User: A leucine on one helix of this target, a MafI family immunity protein from Burkholderiaceae, sits among acidic residues. I have an antibody Fv aimed at that patch.

Target: MENKHLVKAIVDFAIFLEYTDERLLDADVALGAMEQLSGELLEMSMGERKVFAQCCADLAPSYGNREQFVRDLPVALGIDS

Starting Fv: VH: QVQLVQSGAEVKKPGSSVKVSCKASGGKLILSVISWVRQAPGQGLEWMGWIYAALGITNYAQKFQGRVIITADESSNTAYMELNSLKSEDTAVYYCAKSKPYLYTSSGVIYFRRLGIWGQGTMVTVSS VL: DIVLTQTPLSLPVSLGDQASISCRSSQSVVDDDDENSLHWYLQKPGQSPKLLIYKVSNRRSGVPDRFSGSGSGTDFTLKISRVEAEDLGVYFCSQRDPLGHLTFGAGTKLELK

Backbone model:
Amino acid sequence: MENKHLVKAIVDFAIFLEYTDERLLDADVALGAMEQLSGELLEMSMGERKVFAQCCADLAPSYGNREQFVRDLPVALGIDS
Amino acid sequence: QVQLVQSGAEVKKPGSSVKVSCKASGGKLILSVISWVRQAPGQGLEWMGWIYAALGITNYAQKFQGRVIITADESSNTAYMELNSLKSEDTAVYYCAKSKPYLYTSSGVIYFRRLGIWGQGTMVTVSS
Amino acid sequence: DIVLTQTPLSLPVSLGDQASISCRSSQSVVDDDDENSLHWYLQKPGQSPKLLIYKVSNRRSGVPDRFSGSGSGTDFTLKISRVEAEDLGVYFCSQRDPLGHLTFGAGTKLELK
């Protein structure tokens, strides 16, 4: 599906924000960026949020030890609760 | 840019309760760990507990277990700390602080390292 | 619980002096990543604490390089190479244990002689 790569880009950016060492990315800056990402994604319709969540679930197996983070990303971004 | 703004000073009688608020002026508070730390006059810092509201997780210092309730309200972007059964030794400045969570560490617990952004503090005075 | 013992509790200085503050923990503060989870905060008069140094030796963005942290295991030190007036206040060390509990040292007041 054409939007899979856009969702993957968002997922990869969220992984960067979550897991980058504080010496390279200040933790308060990383948190602020995650909050901005969440704020934009909250502009999606409920239907669009469901599509995003399903894409995260479909992508998650390809992320190895990050699989659970990717599956939980919609909740962690505040768009699936 | 992001600020934590706390409610104003309070004077309370022993045996009563206080509820201090901590509003984030930007960002989304539920995506962060919000810790509560107090400082009695002339004393050091004492951790009371924290909340990670996105997953509904709280952790309380044993000294305050049963007396403290930490909550967050997503719609108002505000965290609250309620301390019950107040005593004179609860007289202190109460601070909230915001930290980045690390959700998937090797320990499998909500993790954060340090308290990055602090509120201005709320003086609570307990006197008869 | 982990106890953090700071020495000295009061440190009178003249501007331009080197200052050294010790924090000793009752047990190792090494976290899951084999890193020391020991942090330093400065509380200036009338203000909230502010993070200076995290994970022993890493300065927060905007903290001058005259501040340095060192140590491992149970013994940690914060040094100020040349004390300036804006450095006066109370310094706290802190740690977070594996159960998610935080503790702080009692504080060291850096003040003018």

How should I read the comparisons?

Expert: All structures are modelled, and binding effects are predictions from rating those models, not measurements. Each variant is compared with the parent, the best design so far. Numbering runs sequentially along each chain, not by an antibody scheme.

User: Heavy-chain K100, in CDR-H3, salt-bridges to target E18, hydrogen-bonds to the L17 and E18 backbone, and lies against A27, A30 and that leucine, L31. True or false: K100→A strengthens binding.

Expert: False; predicted binding gets far weaker, and no reliable pose emerges. Alanine lacks both the charged tip and the long hydrocarbon stem, which this parent apparently needs.

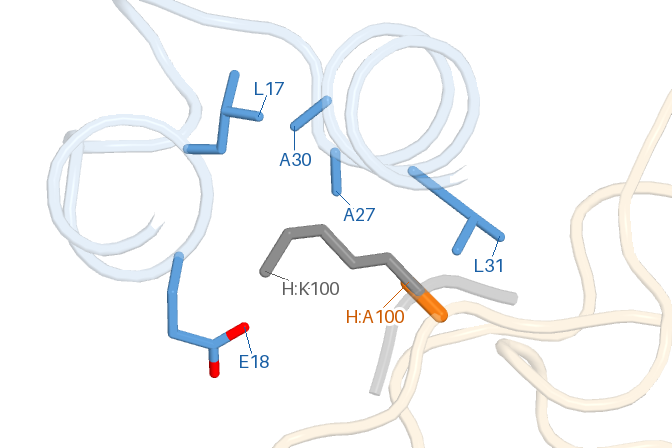
Heavy-chain K100→A near target L17, E18, A27, A30 and L31, with the old side chain gray, the new one orange and target residues blue. Here and below, any dashes link polar atoms that lie close in one sampled model; the text counts only contacts that most of the models share.

User: Heavy-chain I30, in CDR-H1, has no consistent target contact. Does I30→K weaken binding?

Expert: No, it is predicted to strengthen it. The lysine rests against target G78 and hydrogen-bonds to its backbone, probably giving an idle position a useful role. This variant becomes the parent.

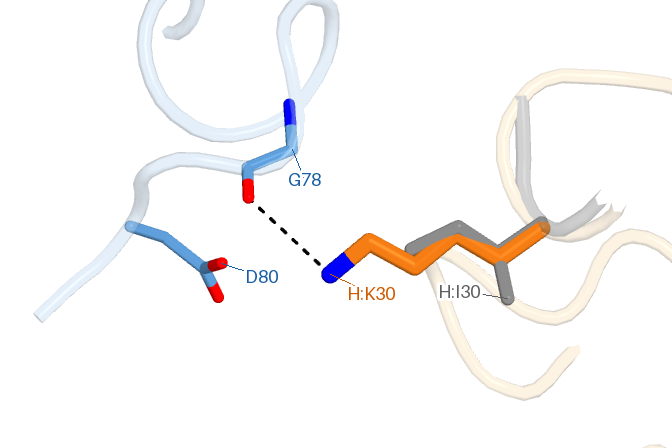
Heavy-chain I30→K near target G78 and D80.

User: Heavy-chain Y104 packs against target Q68, F69 and D72, hydrogen-bonding to D72. Does Y104→H sacrifice binding strength?

Expert: No, predicted strength is preserved. Histidine only grazes F69, while light-chain R60 gains a salt bridge to target D26. The tyrosine's contacts seem dispensable, but without improvement the parent stays.

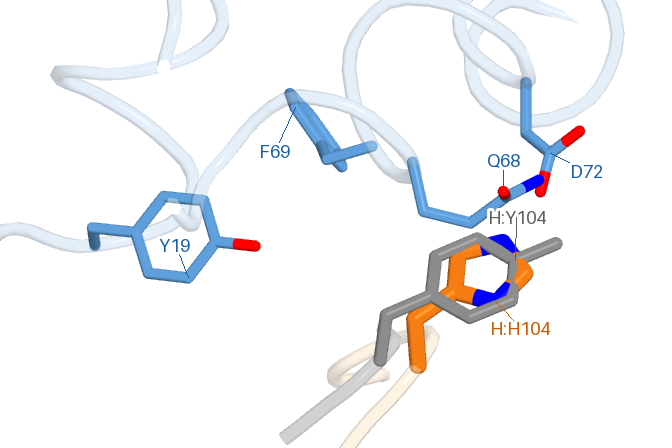
Heavy-chain Y104→H near target Y19, Q68, F69 and D72.

User: Heavy-chain L31 sits against target E35 and L77, and heavy-chain Y52 brushes A76. With L31→N + Y52→R, would the complex be more or less stable?

Expert: Far less stable, the prediction says, with no dependable pose. Polar side chains may suit the hydrophobic surface around target A76 and L77 poorly, though neither replacement can be blamed individually.

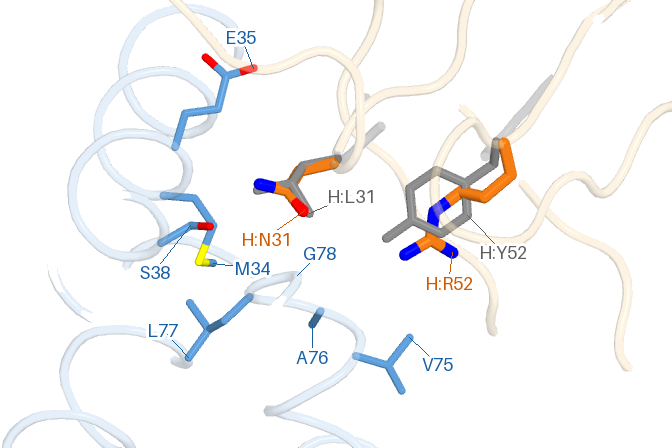
Heavy-chain L31→N + Y52→R, laid onto the parent's pose, near target E35, A76 and L77.

User: Heavy-chain K98 lies on target L31 and salt-bridges to E35. True or false: K98→R strengthens binding.

Expert: False; computed binding gets weaker. Arginine keeps those contacts, but heavy-chain I117 loses its packing on target D28. The broader tip may disturb the neighbouring fit, so matching the charge seems insufficient.

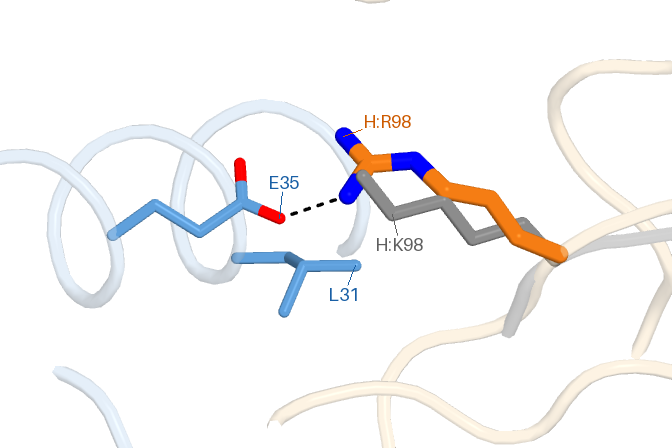
Heavy-chain K98→R near target L31 and E35.

User: In the parent, heavy-chain K100 still engages target E18, A27, A30 and L31, and heavy-chain Y104 meets Q68, F69 and D72. Does K100→A + Y104→H weaken binding?

Expert: No, predicted binding looks unaffected, so the parent stays. Alanine keeps some packing on target A27 and L31, while histidine now hydrogen-bonds to E18 and rests against E18 and Y19. It plausibly takes over the lysine's hold on E18, which would explain why alanine is tolerated here.

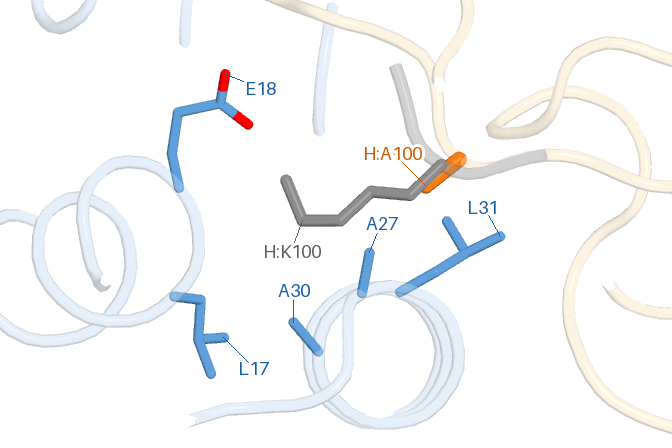
Heavy-chain K100→A near target L17, E18, A27, A30 and L31.

User: Heavy-chain G27 skims target E35, and light-chain R60 salt-bridges to D28. Does heavy-chain G27→L + light-chain R60→W sacrifice binding strength?

Expert: Yes, a great deal of predicted strength is sacrificed, and the pose becomes uncertain. Tryptophan cannot pair with an aspartate's charge, and leucine may restrict a loop that needs glycine's flexibility. Either or both could be responsible.

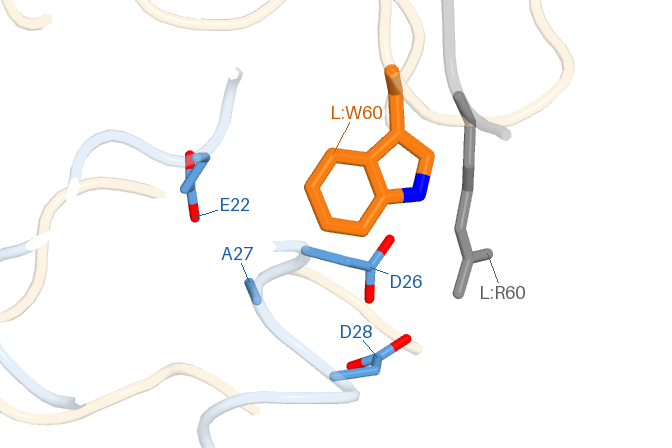
Light-chain R60→W near target E22, D26, A27 and D28.

User: Heavy-chain R113 salt-bridges to target E22, as heavy-chain K100 does to E18. With K100→L + R113→H, would the complex be more or less stable?

Expert: Much less stable in the prediction, with no convincing pose. Leucine is uncharged and histidine mostly so, which probably leaves these glutamates without good partners. Their separate effects are unresolved.

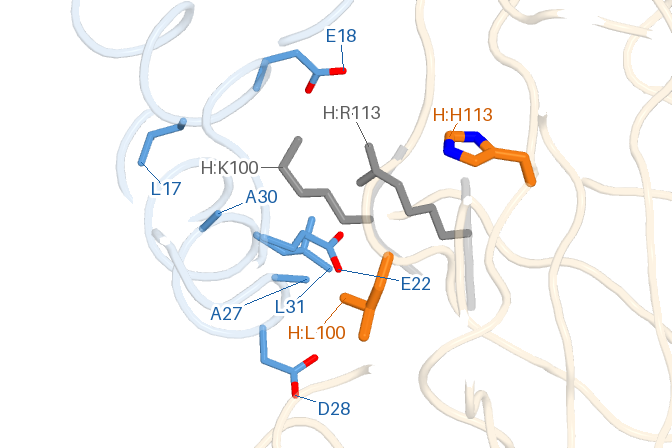
Heavy-chain K100→L + R113→H near target E18, E22, A27 and L31.

User: Heavy-chain L31 contacts target E35 and L77, and heavy-chain S32 touches target L31. True or false: L31→P + S32→V strengthens binding.

Expert: False; modelled binding gets weaker. Proline meets target M34, E35 and S38 but not L77, and valine meets target L31 and E35. Heavy-chain R114 also loses its salt bridges to D26 and D28. Together, the replacements may shift the binder enough to cost more than the new packing gives.

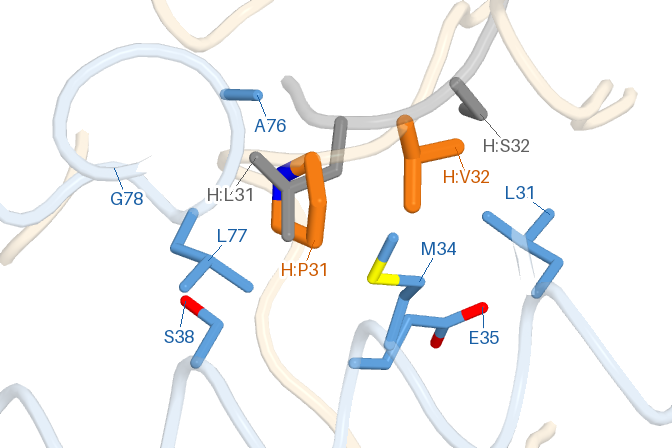
Heavy-chain L31→P + S32→V near target L31, M34, E35, S38 and L77.

User: Heavy-chain Y52 just reaches target A76, while heavy-chain Y104 lies along Q68, F69 and D72. Does Y52→L + Y104→W weaken binding?

Expert: Yes, the predicted loss is large. Leucine finds no lasting contact. Tryptophan spreads over target E18, F69, D72 and A76 and makes a backbone hydrogen bond with Y19. However, heavy-chain K30 loses its packing on G78, K28 its packing on L42, and L103 its backbone bond to E18. The larger ring may displace its neighbours, though losing Y52 could matter too.

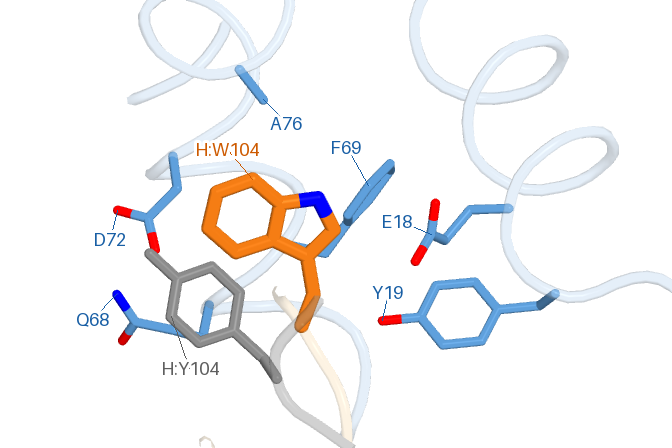
Heavy-chain Y104→W near target E18, Y19, F69, D72 and A76.

User: Heavy-chain K28 touches target S38 and L42, with a backbone hydrogen bond to E35. Heavy-chain R114 salt-bridges to E22, D26 and D28. Does K28→I + R114→Y sacrifice binding strength?

Expert: No, computed strength is preserved, and the parent stays. Isoleucine keeps the backbone bond and packs on target E35 and S38. Tyrosine lies against E22 and hydrogen-bonds to it. Light-chain R60 picks up D26, perhaps compensating for the missing arginine.

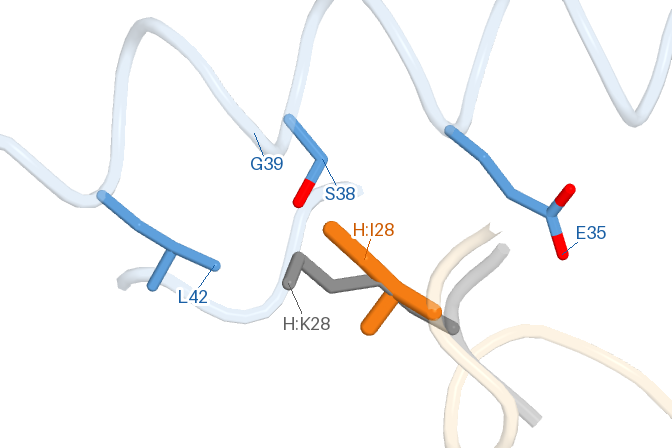
Heavy-chain K28→I near target E35, S38, G39 and L42.

User: Heavy-chain A54, in CDR-H2, grazes target V75, and heavy-chain Y104 still contacts Q68, F69 and D72. With A54→V + Y104→H, would the complex be more or less stable?

Expert: More stable, by prediction, and this becomes the parent. Valine lightly touches target V75 and G78. Histidine hydrogen-bonds to E18 through both side chain and backbone, and packs on E18 and Y19. Heavy-chain L31 also gains M34. Since Y104→H alone is neutral, valine seems to contribute, but its faint contacts don't explain how, and it may need the histidine.

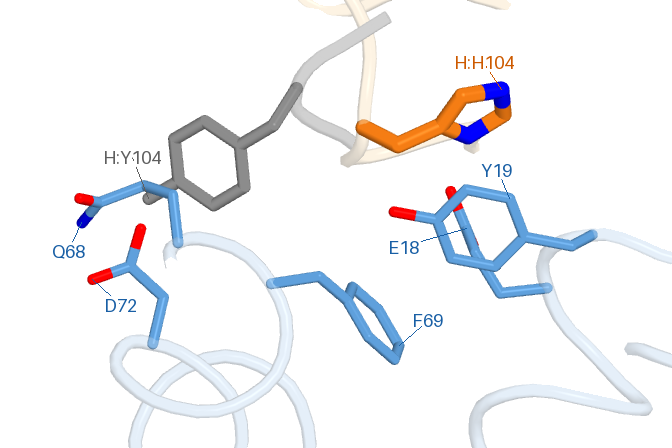
Heavy-chain Y104→H near target E18, Y19, Q68, F69 and D72.

User: Heavy-chain K100 now bonds to the target L17 backbone, salt-bridges to E18, and covers A27, A30 and L31. Light-chain N36 has no regular contact. True or false: K100→A + N36→T strengthens binding.

Expert: False; predicted binding is essentially unchanged, so neither is kept. Alanine retains target A27 and L31, threonine makes no steady contact, and heavy-chain R113 gains a salt bridge to E18. Again alanine is tolerated alongside heavy-chain H104, suggesting that other residues can look after E18.

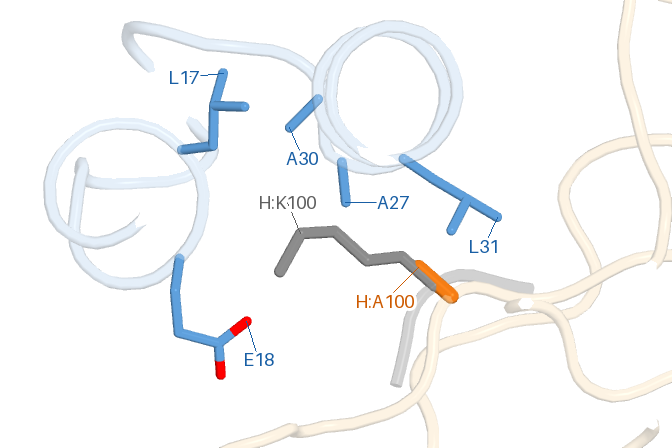
Heavy-chain K100→A near target L17, E18, A27, A30 and L31.

User: Heavy-chain P101 only skims target E18 and L31. Does P101→F weaken binding?

Expert: Yes, it is predicted to weaken it greatly. Phenylalanine merely brushes target E18, L31 and A76. Despite new contacts nearby, heavy-chain H104 loses its side-chain hold on E18, and heavy-chain R114 its salt bridge to D26. Proline probably shapes CDR-H3 so that its neighbours reach their partners.

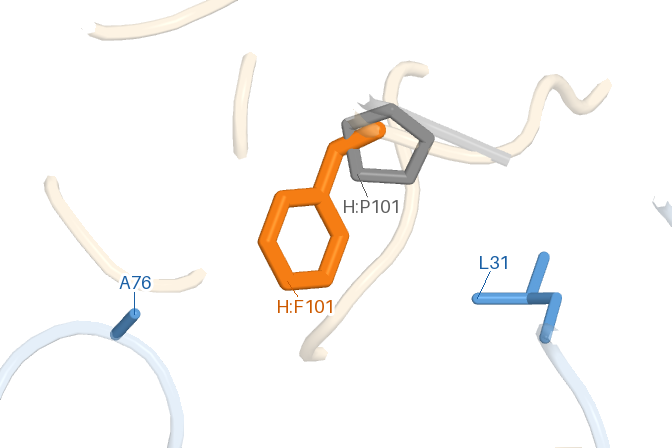
Heavy-chain P101→F near target L31 and A76.

User: Light-chain N36, in CDR-L1, has no steady partner on the target. Does N36→T alone sacrifice binding strength?

Expert: No, predicted strength is preserved, and the parent stays. Threonine likewise stays clear of the target. Light-chain E35 loses a salt bridge to target R23 at no evident cost, suggesting that this edge matters little.

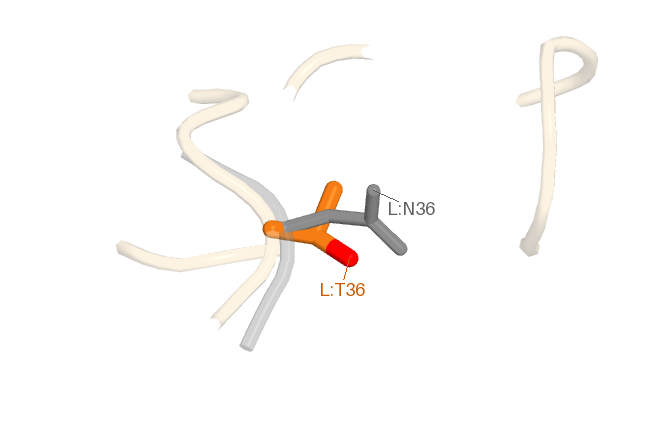
Light-chain N36→T, with no target residue close enough to be drawn.

User: Which design comes out best?

Expert: The one carrying heavy-chain I30→K + A54→V + Y104→H. It is predicted to bind far better than the start, with a confidently modelled interface.

Its sequence: VH: QVQLVQSGAEVKKPGSSVKVSCKASGGKLKLSVISWVRQAPGQGLEWMGWIYAVLGITNYAQKFQGRVIITADESSNTAYMELNSLKSEDTAVYYCAKSKPYLHTSSGVIYFRRLGIWGQGTMVTVSS VL: DIVLTQTPLSLPVSLGDQASISCRSSQSVVDDDDENSLHWYLQKPGQSPKLLIYKVSNRRSGVPDRFSGSGSGTDFTLKISRVEAEDLGVYFCSQRDPLGHLTFGAGTKLELK

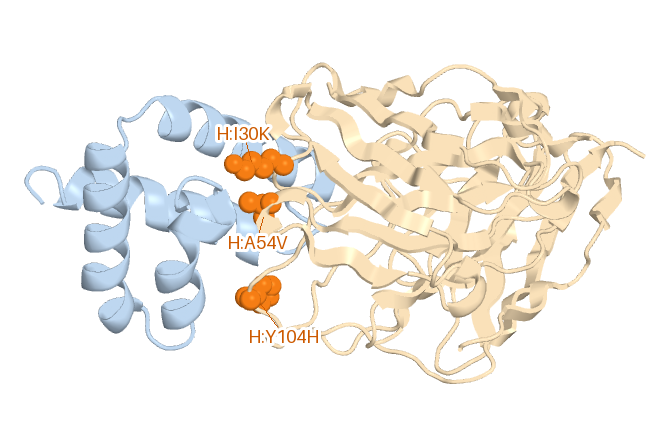
The final complex, with the target pale blue, the binder pale orange and side chains differing from the start as orange spheres.

User: What does this target want from a binder?

Expert: The predictions favor positive and hydrogen-bonding side chains around target L31. On the heavy chain, that means K98 facing E35, K100 and H104 facing E18, and K30 reaching the G78 backbone. Heavy-chain R113 and R114 and light-chain R60 serve the acidic stretch of E22, D26 and D28. There is some slack: heavy-chain K100 can become alanine when H104 is present, and R114 gives way to tyrosine in one paired variant.

They also favor hydrophobic heavy-chain L31 against target M34 and L77, heavy-chain V54 near V75 in combination with H104, and P101 left in place.

They disfavor heavy-chain K98→R, P101→F, and K100→A with Y104 still present. The pairs that replace heavy-chain L31, Y52, G27 or R113, or light-chain R60, also fare poorly, though individual blame is uncertain. Extra bulk appears to be a bad trade when it disturbs existing contacts.